Client: My target is a Hedgehog/Intein (Hint) domain-containing protein from Rhodobacterales: MDLETNTAGAAAGGARVDTTQEVTGFCAGTSLMTMDGELPVEHLGAGDRIITRDSGMAVLREVRVRDVELTPIRIKAGSLGHTRPDRDMLIAPDALVHIRDWRAEAMFGARAAMVPARRLIDGEFISPAARTTARVYDLVFDRQHVLYADGLEVASAAV

The starting binder is a nanobody: EVQLVESGGGVVQPGGSLRLSCAASGFTDNFLIMYWYRQAAGIERELIARILITGSTFYVDSVKGRFTISRDNSENTMYLQMNSLRAEDTGLYYCAKVFLGDSPDYLDIWGQGTLVTVSS

Structure prediction before any mutation:
Amino acid sequence: MDLETNTAGAAAGGARVDTTQEVTGFCAGTSLMTMDGELPVEHLGAGDRIITRDSGMAVLREVRVRDVELTPIRIKAGSLGHTRPDRDMLIAPDALVHIRDWRAEAMFGARAAMVPARRLIDGEFISPAARTTARVYDLVFDRQHVLYADGLEVASAAV
Amino acid sequence: EVQLVESGGGVVQPGGSLRLSCAASGFTDNFLIMYWYRQAAGIERELIARILITGSTFYVDSVKGRFTISRDNSENTMYLQMNSLRAEDTGLYYCAKVFLGDSPDYLDIWGQGTLVTVSS
């Protein structure tokens, strides 16, 4: 139990249990770009050919499905530049999002960055949704890839 | 080196039609996703349509039903048929594709743009 959020506690690893409570993965209803078209994540399985930003086509090795209690992040359509995402979407708070708009330079000093969705909250276009229990899907490959989820660029499961 | 060249822009009256082309040259295997964007004066580039190598398409609401994206994989060419054009469709139209590489810092490949002017 992490009783106290200690700003100095970065040097002490023992009470940082909340970092082991990361929630990643794709929420049900999220549409992925695949070699079979744009398909809901719940329709994907091992052997499916997924379109990736970093590597072109990659073969999905495993889909891990779990029901988790989380506070999803709502991202309003178009709020991350270049009309991304395609529509309003819900995303797990620790899912890594590839940002390539003004935020990458302003916040990270880079042309692009991979950022947990919760760190993109701005209170207007990107905000926490209600805490709920939701089905999430971890898409596992031979290595981590950047996938297209409702047009947003999101990392697959860490390997 | 991959290059994208747009063509087919011009001046047209409201209600008219134009067909844009995007030709890819250089080493062009694996164009898995191709995009059309447009940029009106003083506005950030906006996606208007995309097409996957499979033929699957997506359109933003403002063009759905009026614009049709297509591709000819044998010619490495993508097209945008624009019907029922409106003044708000005026802008510089770009084709784009994702640059694939080993770097996590991926950048899109863009053409130079072709100008579409819809004036009454």

How does it sit on the target?

Consultant: All structures and effects here come from a predictive model, with no binding measurements behind them. Numbering runs sequentially along each chain, not by an antibody scheme.

The binder's I33 in CDR1 and L52 in CDR2 share a hydrophobic patch around target M33 and I51, while binder I53 and T54 rest on target M35. Binder R50 forms salt bridges with target E38 and D86, and D108 in CDR3 does so with target R53 and R100. From the framework, Y37 and L47 meet the target loop carrying H82 and T83.

Client: What does the binder mutation D105T do?

Consultant: It is predicted to diminish binding greatly relative to the start. D105 in CDR3 only grazes target R111 and A112, yet the threonine variant cannot be placed reliably. Losing a negative charge near an arginine may matter, but such light contact hardly explains so large an effect.

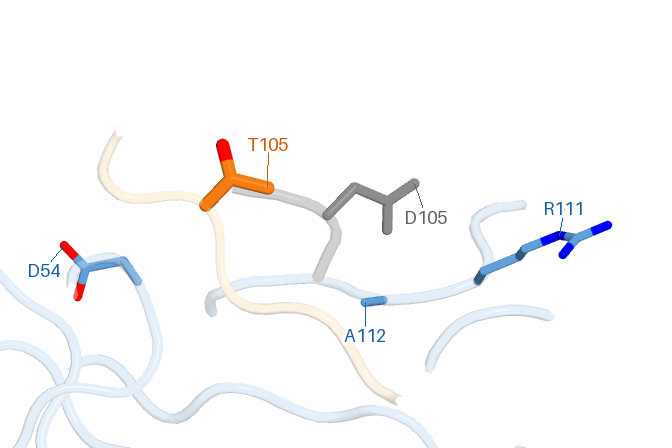
D105T overlaid on the earlier pose near target D54, R111 and A112, with the old side chain gray, the new orange and target residues blue. Here and below, any dashes link polar atoms that lie close in one sampled model; the text goes by what most predictions agree on, which may be fewer bonds.

Client: And I33E, in CDR1?

Consultant: This variant is less likely to bind than the start, by the model. Isoleucine nestles against target M33, I51 and Y148, whereas glutamate yields no dependable pose. Burying a charge on that greasy patch is probably costly.

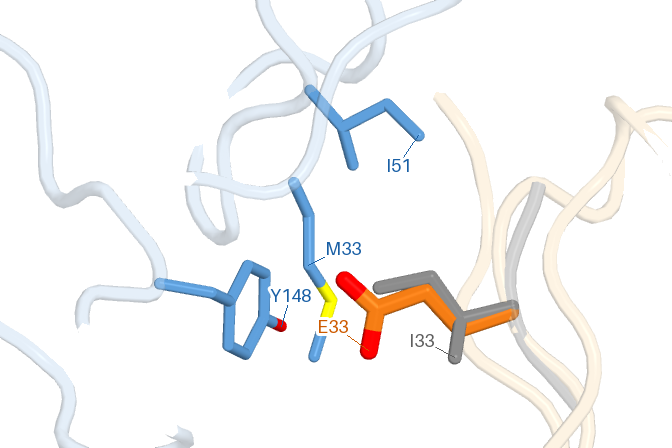
I33E on the earlier pose, with target M33, I51 and Y148.

Client: How about F99G, in CDR3?

Consultant: It is computed to be favorable, and becomes the running best. Both phenylalanine and glycine merely brush target R53, and binder L52 loses its contact with target G37, so the contacts don't explain the gain. Glycine may let the loop bend more comfortably.

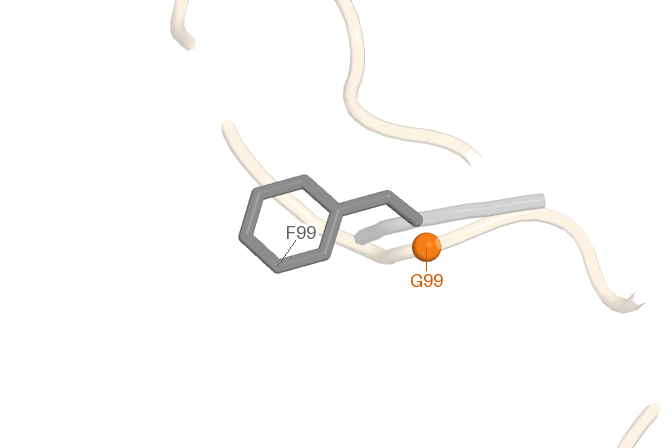
F99G, with no target residue near enough to draw.

Client: With G99 kept, what does Y35R do?

Consultant: The variant is far less likely to bind, by the model. Y35 in CDR1 lightly touches target R84 and Y148, and with arginine the binder has no trustworthy placement. A positive charge so near target R84 plausibly brings repulsion.

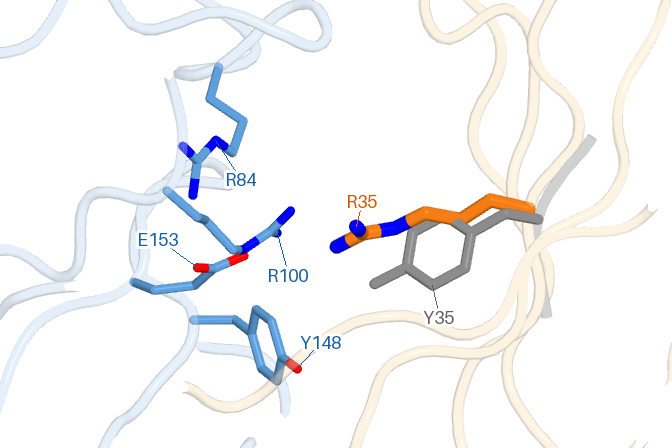
Y35R among target R84, R100, Y148 and E153.

Client: What about R50H, in CDR2?

Consultant: That is computed to be strongly unfavorable. Arginine lies against target M33 and pairs with target E38 and D86; histidine leaves the pose uncertain. Being shorter and mostly neutral, it probably cannot bridge those acids.

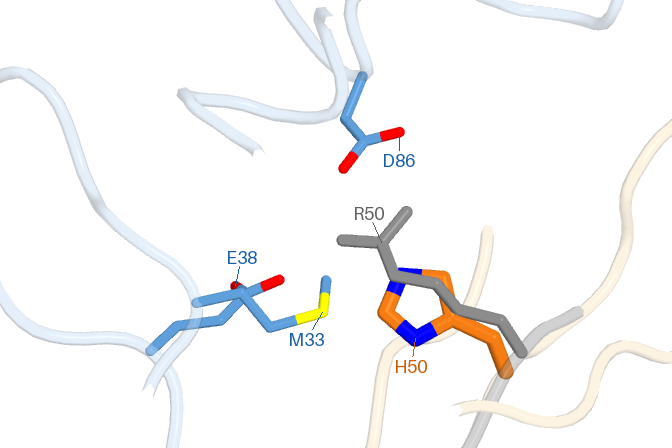
R50H beside target M33, E38 and D86.

Client: And F58K, in the same loop?

Consultant: It is predicted to diminish binding sharply. The phenylalanine ring leans on target D86, and the lysine variant has no convincing pose. Lysine might seem a natural partner for aspartate, but the ring's flat surface may count for more, especially as binder R50 already pairs with that acid.

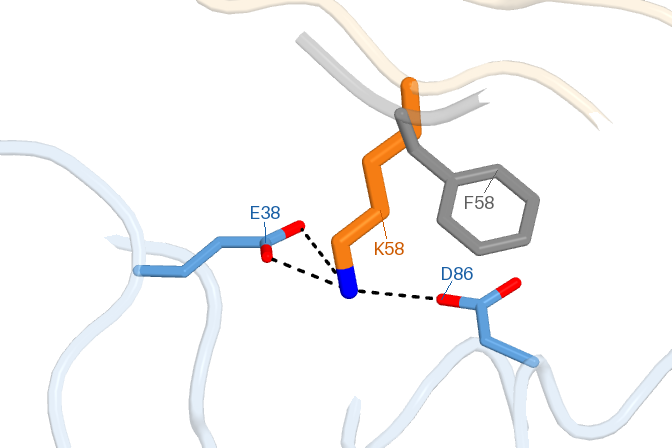
F58K with target E38 and D86.

Client: How does R50N fare?

Consultant: By the model, it is far less likely to bind than the running best. No reliable arrangement replaces the salt bridges to target E38 and D86. Asparagine, like histidine, can donate hydrogen bonds, so polarity alone seems a poor substitute for arginine's reach and charge.

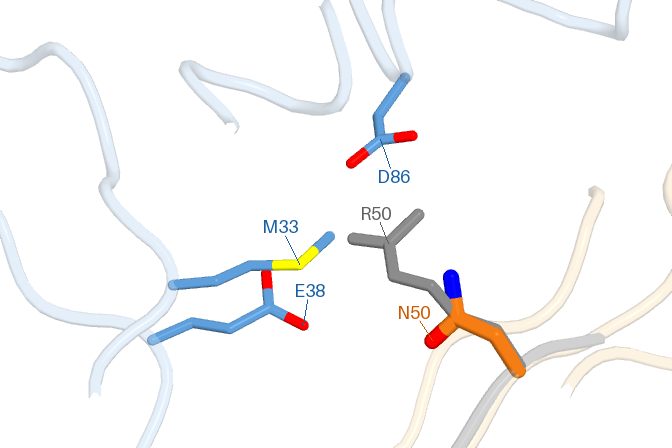
R50N superimposed on the earlier pose, by target M33, E38 and D86.

Client: What happens with V98Y, in CDR3?

Consultant: It is computed to be highly unfavorable. Valine sits against target R53, while tyrosine leaves the complex unresolved. The larger ring may not fit among the target's charged side chains there.

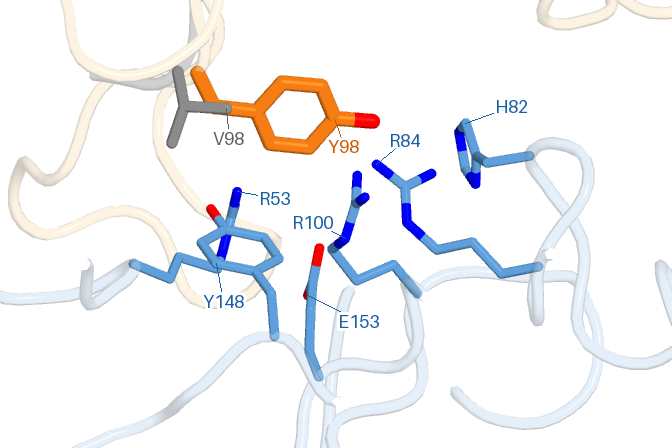
V98Y on the earlier pose, amid target R53, H82, R84, R100, Y148 and E153.

Client: And G101I, further along CDR3?

Consultant: It is predicted to diminish binding. Glycine makes a backbone-to-backbone hydrogen bond with target D54, but isoleucine only skims target R53, D54 and S55. Binder Y37 gains a hydrogen bond to the backbone of target H82, and binder L52 gains packing against target G37 and I51, apparently without making up the loss.

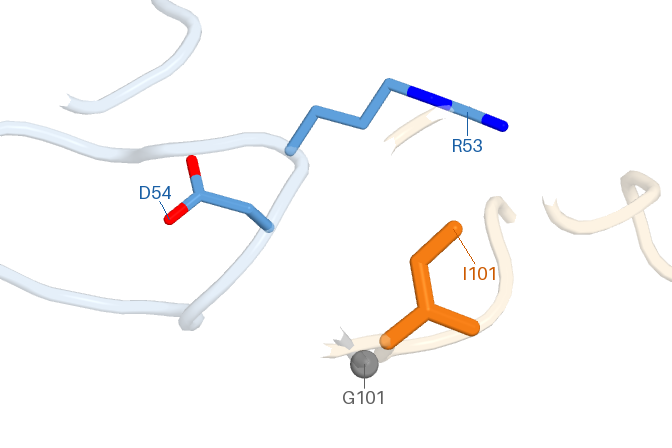
G101I next to target R53 and D54.

Client: What does D108W do?

Consultant: This variant is much less likely to bind, by the model. The CDR3 aspartate pairs with target R53 and R100, and tryptophan gives no credible pose. It removes the charge and adds bulk, either of which could be responsible.

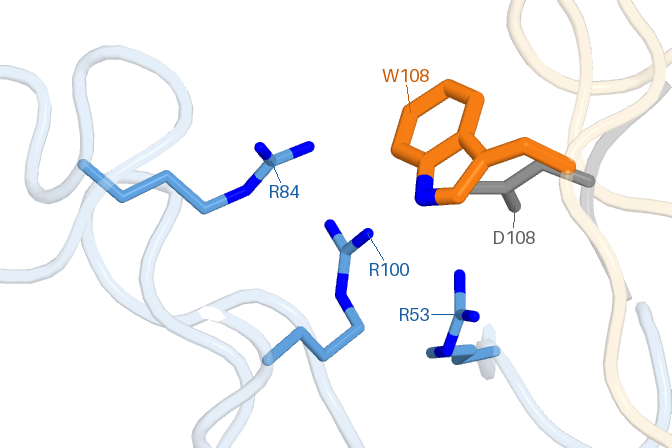
D108W laid over the earlier pose, with target R53, R84 and R100.

Client: How about G101K?

Consultant: It is computed to be unfavorable. The backbone hydrogen bond to target D54 gives way to glancing contact with target R53 and D54. Since both a hydrophobic and a charged side chain lose that bond, it probably depends on a backbone shape that glycine adopts easily.

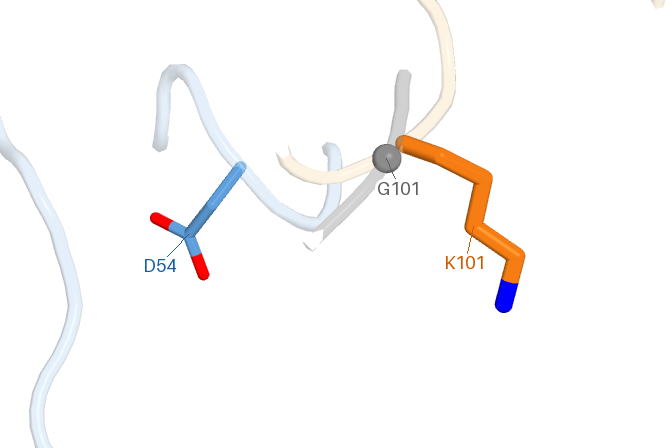
G101K alongside target D54.

Client: And D108M?

Consultant: The mutation is predicted to diminish binding greatly. Methionine cannot form aspartate's salt bridges with target R53 and R100, and the binder's position becomes doubtful. A flexible side chain suffers as tryptophan does, which points to the missing charge more than to bulk.

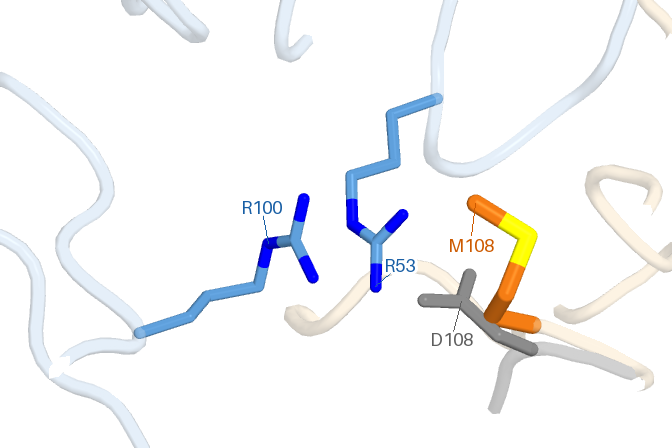
D108M set on the earlier pose, near target R53 and R100.

Client: What comes of V98E?

Consultant: It is predicted to boost binding greatly, and joins G99 in the running best. Valine's packing against target R53 becomes faint contact with target R53 and Y148. Elsewhere, binder L52, T54 and L100 settle against target I51, G37 and D54, respectively. Glutamate shows no salt bridge in this structure, but its charge probably suits the cluster of target arginines nearby.

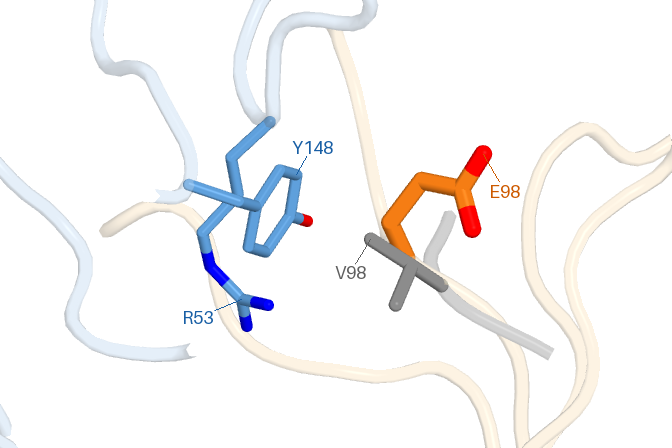
V98E with target R53 and Y148.

Client: On that background, what about L52Y in CDR2?

Consultant: It is computed to be strongly unfavorable. Leucine contacts target M33, E38 and I51, whereas tyrosine keeps only M33. Binder R50 loses its hold on target M33 and E38 and ends up near the like-charged target R84. Binder S56 picks up target M33, but binder L32 parts from target I51. The bigger ring seems to push its neighbors out of place.

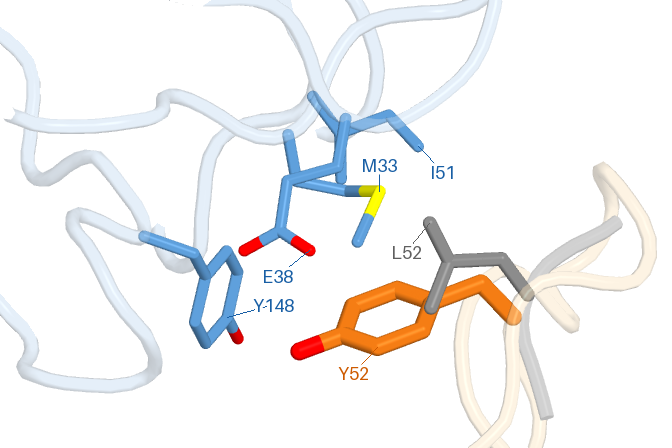
L52Y by target M33, E38, I51 and Y148.

Client: And Y106S, in CDR3?

Consultant: It is about as likely to bind, by the model, so the running best keeps tyrosine. Packing against target R53 and H98 is exchanged for a backbone hydrogen bond to R53. Binder P104 gains contacts with target R53 and V146, while binder L52 and L100 let go of target I51 and D54. These shifts may roughly cancel.

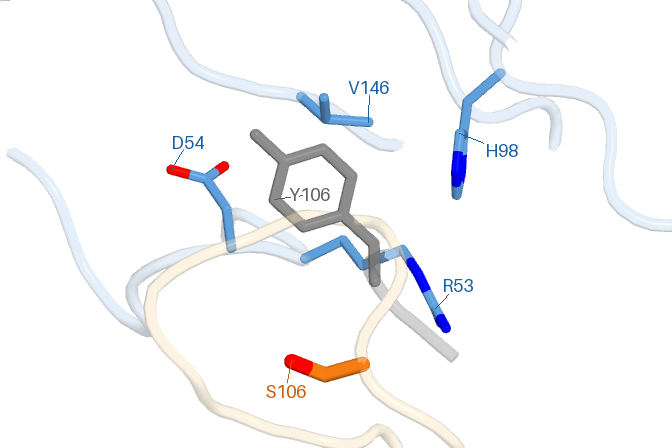
Y106S near target R53, D54, H98 and V146.

Client: How does L100T fare?

Consultant: It is computed to be favorable and is carried forward. Leucine rests on target D54 and S55, while threonine makes a backbone-to-backbone hydrogen bond with target R53. A smaller, polar residue may let CDR3 fit this polar loop more closely, outweighing the lost hydrogen bond between binder Y37 and target H82.

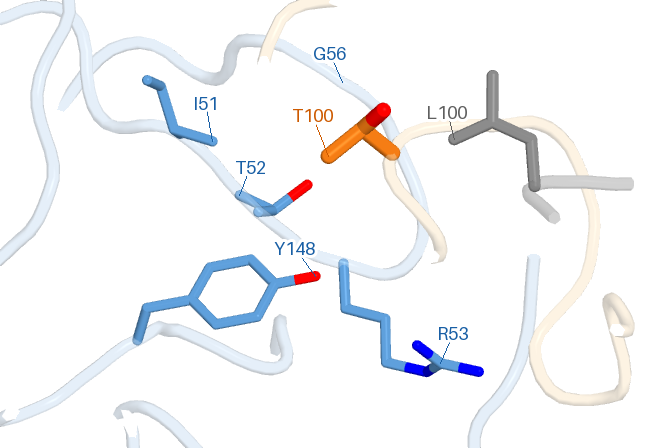
L100T, with the old binder overlaid on the new pose, beside target I51, T52, R53, G56 and Y148.

Client: What about S103M, also in CDR3?

Consultant: It is predicted to diminish binding. Serine scarcely reaches target D54, whereas methionine presses on target D54 and V146. Binder Y37, V60 and G99 also gain contacts, but binder Y106 loses its backbone hydrogen bond to target R53. That loss might contribute, though the contacts give no clear explanation.

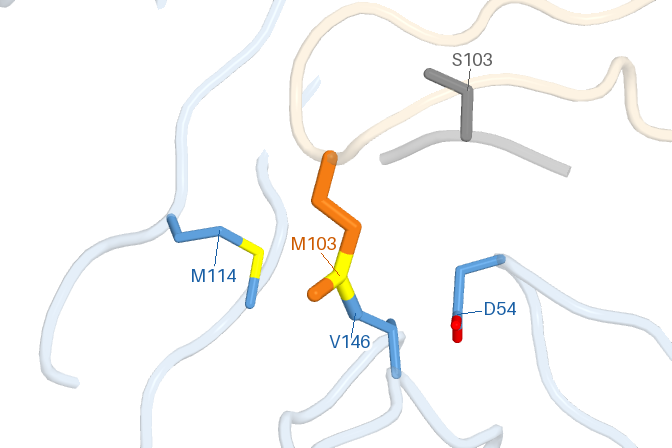
S103M, with the old binder on the new pose, near target D54, M114 and V146.

Client: Which design is best overall?

Consultant: The one combining V98E, F99G and L100T: EVQLVESGGGVVQPGGSLRLSCAASGFTDNFLIMYWYRQAAGIERELIARILITGSTFYVDSVKGRFTISRDNSENTMYLQMNSLRAEDTGLYYCAKEGTGDSPDYLDIWGQGTLVTVSS

By the model, it is far more likely to bind than the start, and its interface is predicted with confidence. Here binder E98 forms salt bridges with target R84 and R100, although it also lies near the like-charged target E153.

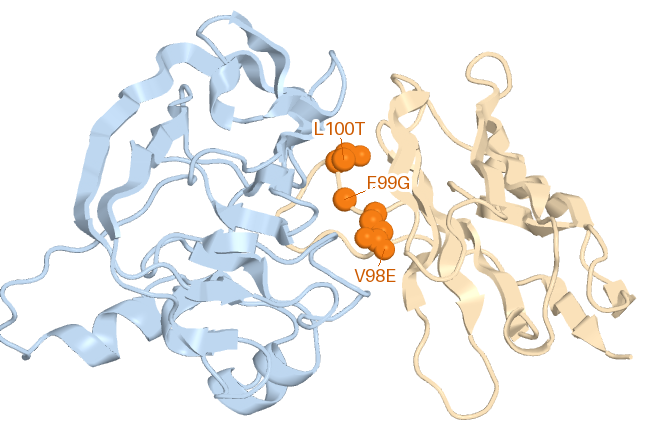
The whole final complex, with the target pale blue, the binder pale orange and side chains that differ from the start as orange spheres.

Client: So what does this target want from a binder?

Consultant: The predictions favor matched charges around a hydrophobic patch. Acidic side chains at binder positions 98 and 108 face the target's R53, R84 and R100, and arginine at binder position 50 spans target E38 and D86. Aliphatic residues at binder 33 and 52 cover target M33 and I51, with the binder's Y35, F58 and D105 best retained.

In CDR3, they favor glycine at 99 and 101 and threonine at 100, probably so the backbone can fit the target's R53 loop, while binder position 106 accepts tyrosine or serine. On the binder, they disfavor large rings at 52 and 98, a negative charge at 33, positive charges at 35 and 58, methionine at 103, and loss of the charge at 50 or 108.